# Recognition of a helical surface on serine O-acetyltransferase

The surface covered by the binder in this case was largely helical and hydrophobic, with polar and charged side chains around its rim. It belonged to serine O-acetyltransferase from *Aliiroseovarius crassostreae*, and a 68-residue minibinder lay against it with two helices.

Target sequence: MQKDPSLEGQPAFALVPHSPFIATLCYRIAHALWSDAKSGEHTRDAMAISHFARSLTGVEIHPAATIGKRFVLDHGTNTVIGATCEIGSDCYILNGVVLGARGIAGNDARKRHPTIGNRVQIGAFARVLGDVHIGDDCFICPWSLITRDVVPDTIVKPQIPTGSFSTHLNEAPSHVA

Starting binder sequence: NEEKEKKKREELEKMFEELAEMGDELDELIDEKKKNGGDDNDEIVEKIIKLAEKMFEMLMELIELMAQ

This is the structural model for those sequences.
């Protein structure tokens, strides 16, 4: 059961879910149908429900992904969760997050999406790419780009692009002291 | 009118609560299937499929009610 924290203080809507709840619910339904590997009809239905959810909510969660209990999407729009993703329990993921594959080299056939532990928070527009492992209790700040494993209890911050100055100072190649 | 909107809100809240409860039930059935190996347990699989179909039907009704 998922609720948007921004609505919890509204009496009339305390129990009324919105787009992130719908997206998560559709995923749970699609995943259940996907888990019946013996029926092509159920696999097609799972993909259809996933596409329906994407059209309605802007969230793309592949039915094959494994997501633990008490999963929370906050806003959710433009978040993409790939087919081989594994996400633990009590995770909190904002909008614009991509849990995706790296390029085609070496990881194209099998597990190619991230494995996320328990109680992980992933800020808006963060990207976790490839078969990497994010340990339990990590906090991934917005806009982070992660392509390597992260040990538990880590806060990942993006490197902020700031201006830098070269000691070149626009001088010719000749020696400058 | 106010009375009509109040009834709509109450129905929506009930449907969301039911869907959340069914979601929890679905999770339990999937866990049970994994625990039993999954294969040849047609009873658990049938329960999962029926519940998923019921949940989707109720979700579609919910969306239609919200759009009114």
């Amino acid at each position: 059961m998922q609720k948007d924290p921004s609505l919890e203080g509204q009496p009339a809507f305390a129990l009324v879910p919105h787009s992130p709840f719908i997206a998560t619910l559709c995923y749970r339904i699609a995943h259940a149908l996907w888990s019946d590997a013996k029926s092509g009809e159920h696999t097609r239905d799972a993909m259809a429900i996933s596409h329906f959810a994407r059209s309605l909510t802007g969230v793309e969660i592949h039915p094959a992904a494994t997501i633990g209990k008490r999963f929370v999407l906050d806003h959710g729009t433009n978040t993409v969760i790939g087919a081989t993703c594994e996400i633990g329990s009590d995770c909190y993921i904002l909008n614009g997050v991509v849990l995706g594959a790296r390029g085609i080299a070496g990881n194209d056939a099998r597990k190619r999406h991230p494995t996320i532990g328990n109680r992980v928070q992933i800020g808006a527009f963060a990207r976790v790419l490839g078969d990497v492992h994010i340990g339990d209790d990590c906090f991934i700040c917005p806009w982070s780009l992660i392509t390597r494993d992260v040990v538990p209890d880590t806060i990942v911050k993006p490197q902020i692009p700031t201006g830098s100055f070269s000691t070149h100072l626009n001088e010719a190649p000749s020696h400058v002291a | 009118n106010e009375e009509k909107e109040k009834k709509k809100r109450e129905e929506l809240e009930k449907m969301f609560e039911e869907l959340a409860e069914m979601g929890d039930e679905l999770d339990e059935l999937i866990d049970e299937k994994k625990k039993n190996g999954g294969d040849d347990n047609d009873e658990i699989v049938e329960k999962i499929i029926k519940l998923a179909e019921k949940m989707f039907e109720m979700l579609m009704e919910l969306i239609e009610l919200m759009a009114q």

All structures and changes in binding described here were computed, not measured in the laboratory. Each step mutated the reference, meaning the best design up to that point, and was compared with it.

## Step 1. Arg9Glu and Met60Thr

Arg9, in the binder's first helix, had no persistent target contact, while Met60, in the second, rested on target Phe52. The double mutant was predicted to perform like the reference and was not retained. Neither new residue held a contact, and the binder shifted, suggesting that the Met60 contact was dispensable here.

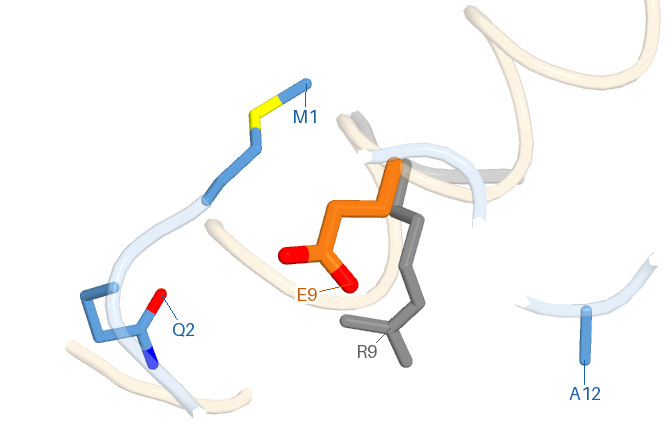
Arg9Glu with target Met1, Gln2 and Ala12; close-ups show the old side chain in gray, the new one in orange and target residues in blue. Each close-up shows one of several predicted models, with close polar atoms joined by dashes; only those that persist from model to model count as bonds in the text.

## Step 2. Phe16Pro and Ile49Leu

Binder Phe16, in the first helix, lay against target Phe21, and binder Ile49, in the second, against target Leu33 and His42. Modelled in the complex, the variant seemed a weaker binder and was dropped. Pro16 still met Phe21, but Leu49 kept only His42. Binder Asp27 gained a salt bridge to target Arg28, while binder Ala52 and Phe56 lost target Leu33 and Phe52, respectively. Helix distortion by proline or looser packing by leucine could have been responsible.

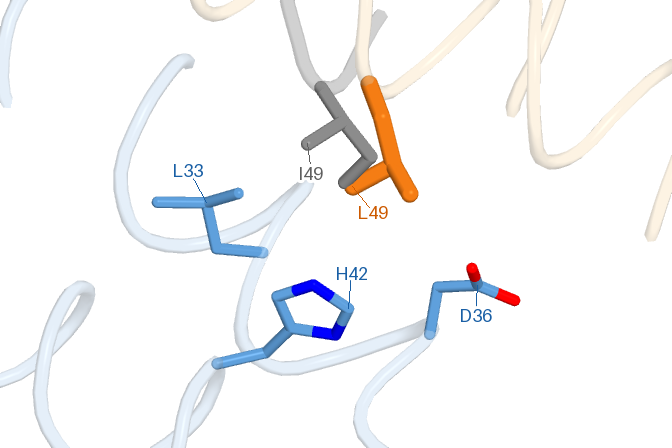
Ile49Leu with target Leu33, Asp36 and His42.

## Step 3. Leu26Arg and Ile63Ala

Binder Leu26 covered target Ala32 from the first helix, and Ile63 met target Phe52 from the second. The pair amounted to a large predicted loss for binding and was discarded. No reliable placement of the binder emerged. A charge on a nonpolar patch and a shortened hydrophobic side chain were both plausible causes.

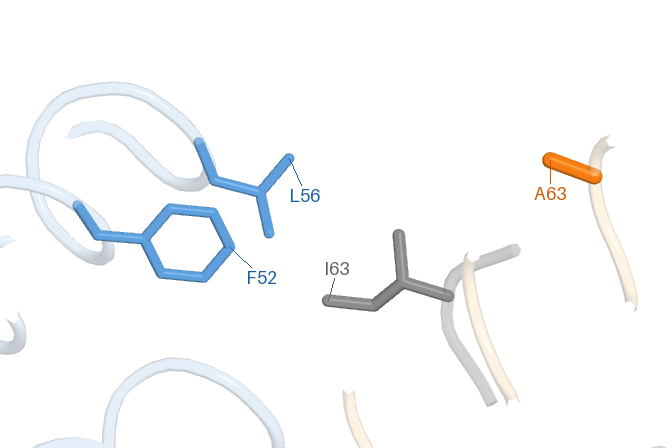
Ile63Ala, overlaid on the earlier design's pose, with target Phe52 and Leu56.

## Step 4. Phe56Val

Binder Phe56 reached from the second helix to target Ile29, Ile49 and Phe52. On assessment, the mutant was predicted to fall far below the reference, which stood. Its position on the target was uncertain. Valine was probably too short to fill this hydrophobic site, and its branching suits helices poorly.

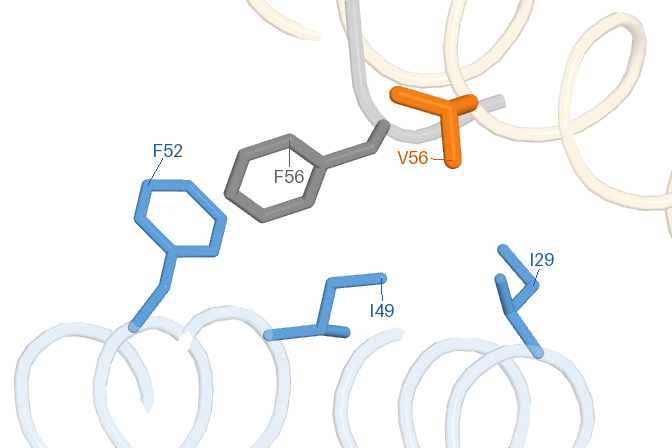
Phe56Val with target Ile29, Ile49 and Phe52.

## Step 5. Asp31Glu and Ile48Phe

Binder Asp31, in the first helix, formed a salt bridge with target Lys69, and Ile48, in the second, touched target Ala32. The modelled variant appeared a much weaker binder and was set aside. It adopted no dependable pose. Glutamate preserved the charge, so crowding by the phenyl ring seemed the likelier cause, although neither mutation was tried alone.

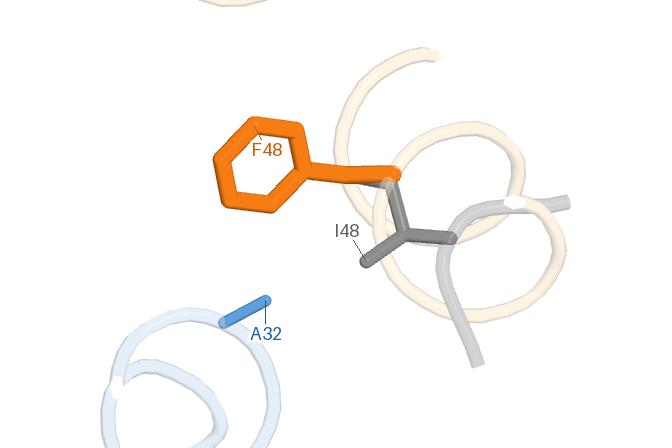
Ile48Phe with target Ala32.

## Step 6. Leu19Met

Binder Leu19, in the first helix, sat against target Leu25. Its replacement registered as a large loss in predicted binding and was not kept. Met19 still touched Leu25, but the binder moved and its Leu59 lost that same residue. Leucine's compact, branched shape may have supported packing that flexible methionine could not.

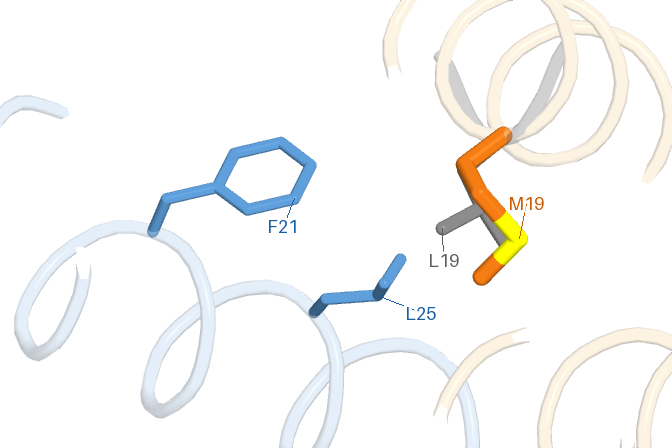
Leu19Met with target Phe21 and Leu25, the old binder overlaid on the new pose.

## Step 7. Asp40Gln

Asp40, in the loop between the binder's helices, only grazed target Lys38. The mutant was predicted to match the reference, which remained in place. Gln40 made no lasting contact, so this peripheral charge apparently contributed little.

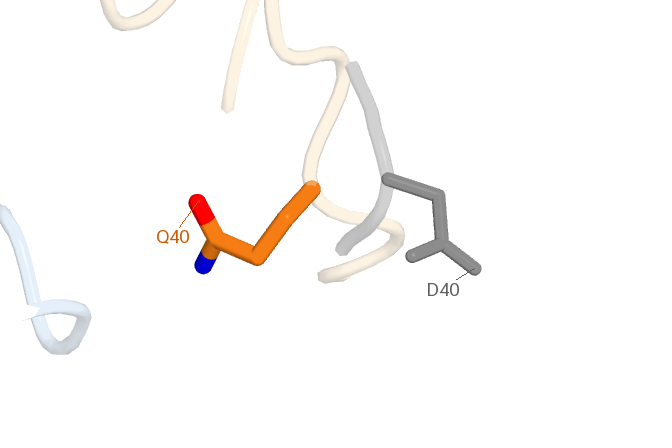
Asp40Gln, the old binder overlaid on the new pose, with no target residue near enough to draw.

## Step 8. Ile30Asn

Binder Ile30, late in the first helix, leaned on target Ala32. In the model, the variant looked a weaker binder and was abandoned. Asn30 held no contact, and the pose changed. A small polar amide was probably a poor cover for alanine's methyl group.

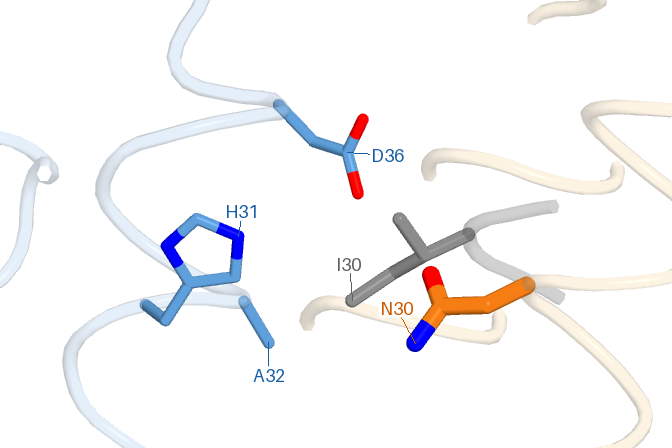
Ile30Asn with target His31, Ala32 and Asp36.

## Step 9. Gly23Glu

Gly23, in the binder's first helix, had no regular contact with the target. The mutation was a predicted gain for binding, and the variant became the reference. The binder repositioned, with Glu23 lying against target Leu25 and Arg28 and forming a salt bridge to the latter. Charge pairing probably helped, as might glutamate's greater preference for helices.

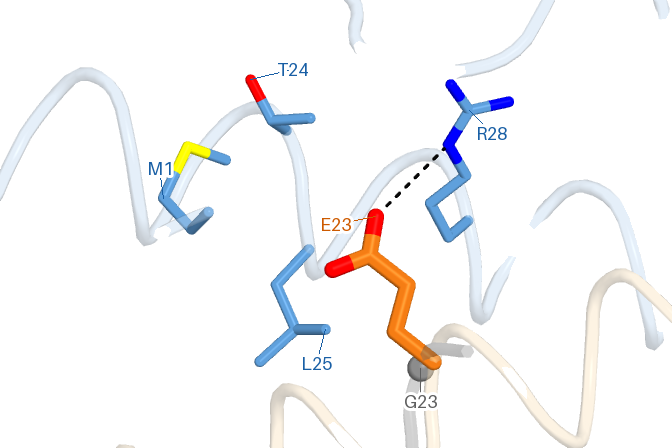
Gly23Glu with target Met1, Thr24, Leu25 and Arg28.

## Step 10. Leu19Trp and Lys33Thr

In the first helix, binder Leu19 now touched target Phe21 and Leu25, while Lys33 hydrogen-bonded to the backbone of target Ser35. The double mutant was predicted to perform far worse than the reference and was dropped. No trustworthy pose was found. Tryptophan's bulk could have disturbed the shape-sensitive site implied by step 6, though Lys33Thr may have contributed.

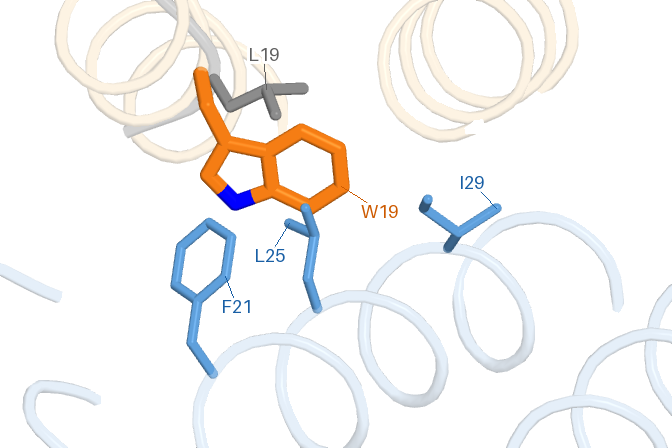
Leu19Trp, overlaid on the earlier design's pose, with target Phe21, Leu25 and Ile29.

## Step 11. Glu53Arg

Binder Glu53, in the second helix, brushed target His42. The modelled variant seemed no different as a binder and was not adopted. Arg53 hydrogen-bonded to His42 and paired with target Asp45, and binder Asp27 gained a salt bridge to target Lys69. These contacts did not explain the unchanged result, although exposed polar pairs often barely repay the cost of displacing water.

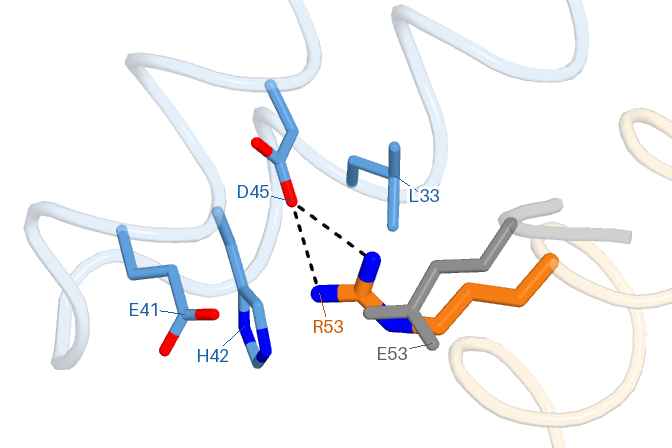
Glu53Arg with target Leu33, Glu41, His42 and Asp45.

## Step 12. Ile30Phe and Phe56His

Binder Ile30 by now only skimmed target His31 and Ala32, while Phe56 rested on target Ile29 and Ile49. Together the mutations were a computed gain for binding, and both joined Glu23 in the new reference. Phe30 spread across target His31, Ala32 and Ser35, and His56 kept the contacts of its predecessor. The pose shifted, and binder Lys33 lost its hydrogen bond to Ser35. Broader coverage by Phe30, with a ring preserved at position 56, offered a plausible reason, but neither mutation could be credited separately.

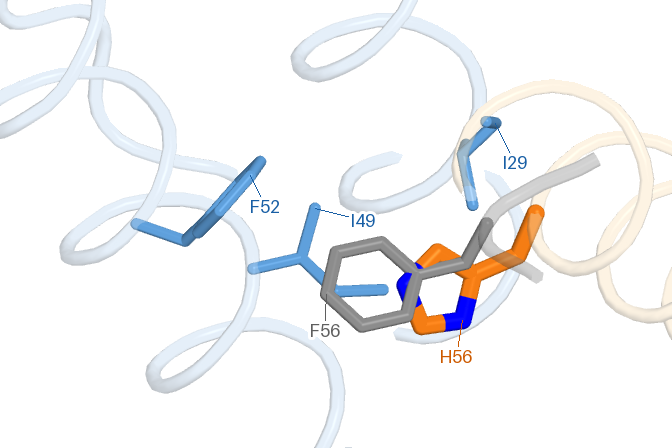
Phe56His with target Ile29, Ile49 and Phe52.

## Step 13. Met66Ile

Met66, near the end of the binder's second helix, contacted target His18. Predicted performance was level with the reference, so methionine stayed. Ile66 reached target Ala14 and Leu15 as well as His18, but extra packing at this edge apparently added little.

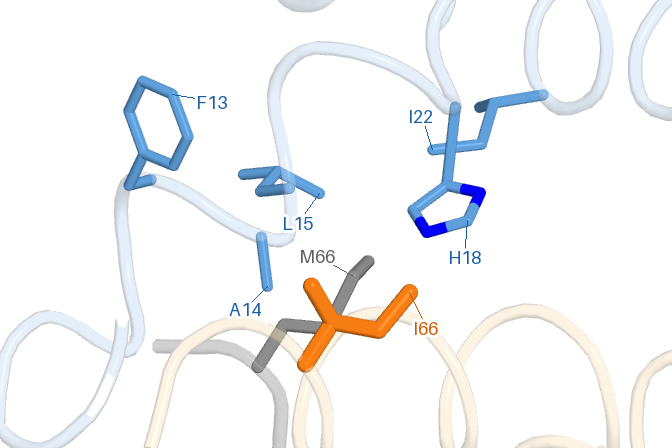
Met66Ile with target Phe13, Ala14, Leu15, His18 and Ile22.

## Step 14. His56Pro

Binder His56 lay against target Ile29 and Ile49. In the modelled complex, the variant appeared a far weaker binder and was discarded. Its placement was unresolved. Like valine, proline lacked the reach of an aromatic ring, and it probably also disrupted the second helix.

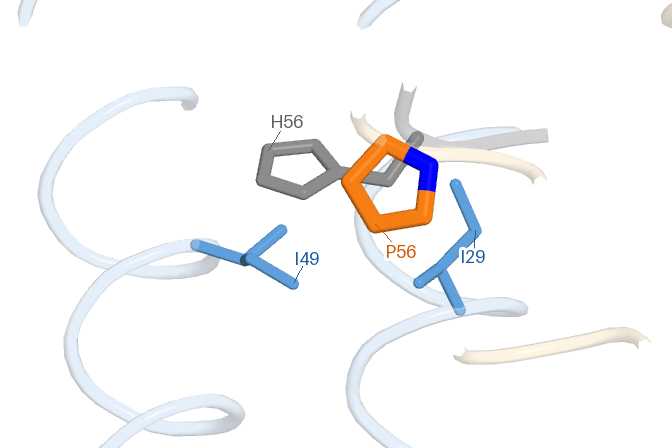
His56Pro with target Ile29 and Ile49.

## Step 15. Met55Phe and Met60Ile

In the second helix, binder Met55 touched target Leu25 and Ile29, and Met60 touched target Phe52. The pair proved a large loss for predicted binding and was not kept. No convincing pose emerged. Since position 60 had tolerated threonine in step 1, crowding by Phe55 seemed the likelier cause, though this was not isolated.

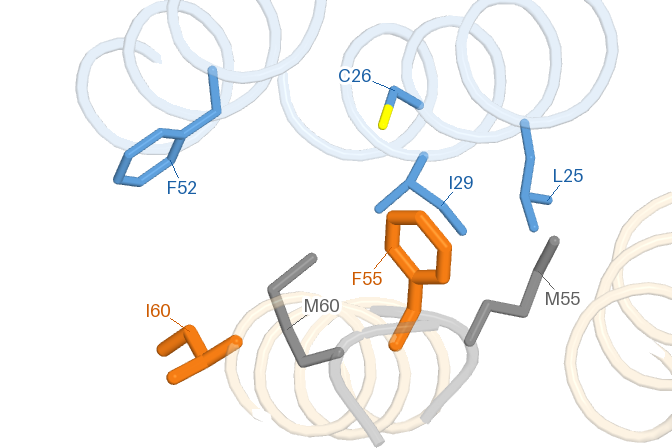
Met55Phe and Met60Ile with target Leu25, Cys26, Ile29 and Phe52.

## The final design

The best design was that of step 12, carrying Gly23Glu, Ile30Phe and Phe56His. It was predicted to bind far better than the starting design, with a confidently modelled interface.

Final binder sequence: NEEKEKKKREELEKMFEELAEMEDELDELFDEKKKNGGDDNDEIVEKIIKLAEKMHEMLMELIELMAQ

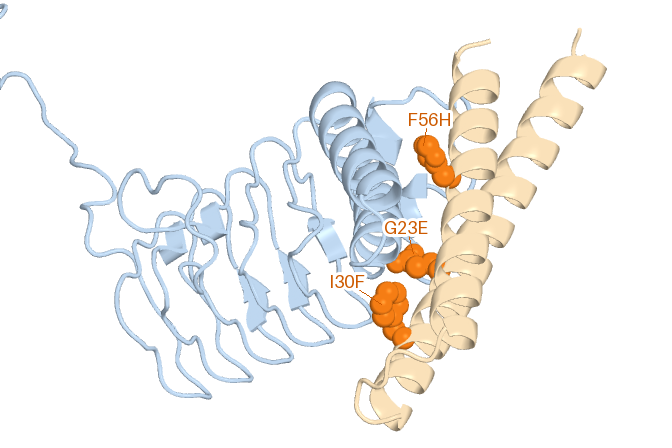
The final complex, with the target in pale blue, the binder in pale orange and side chains that differ from the start as orange spheres.

## What the target wanted from a binder

The predictions favored closely fitted hydrophobic side chains along target Phe21, Leu25, Ile29, Ala32 and Leu33. On the binder, that meant leucine at 19, an aromatic ring at 56 and a large nonpolar residue at 30, where phenylalanine did best in company with His56. Phe16, Leu26, Ile48, Ile49, Met55 and Ile63 also appeared worth preserving, although they were mutated only in pairs. At the rim, the models favored Glu23 opposite target Arg28, and retained Asp31 opposite target Lys69.

The predictions argued against proline in the helices, valine at 56, asparagine at 30, even methionine at 19 and, less certainly, added bulk at 19, 48 or 55. Binder positions 9, 40, 53, 60 and 66 tolerated substitution, but additional contacts from 53 and 66 brought no predicted benefit.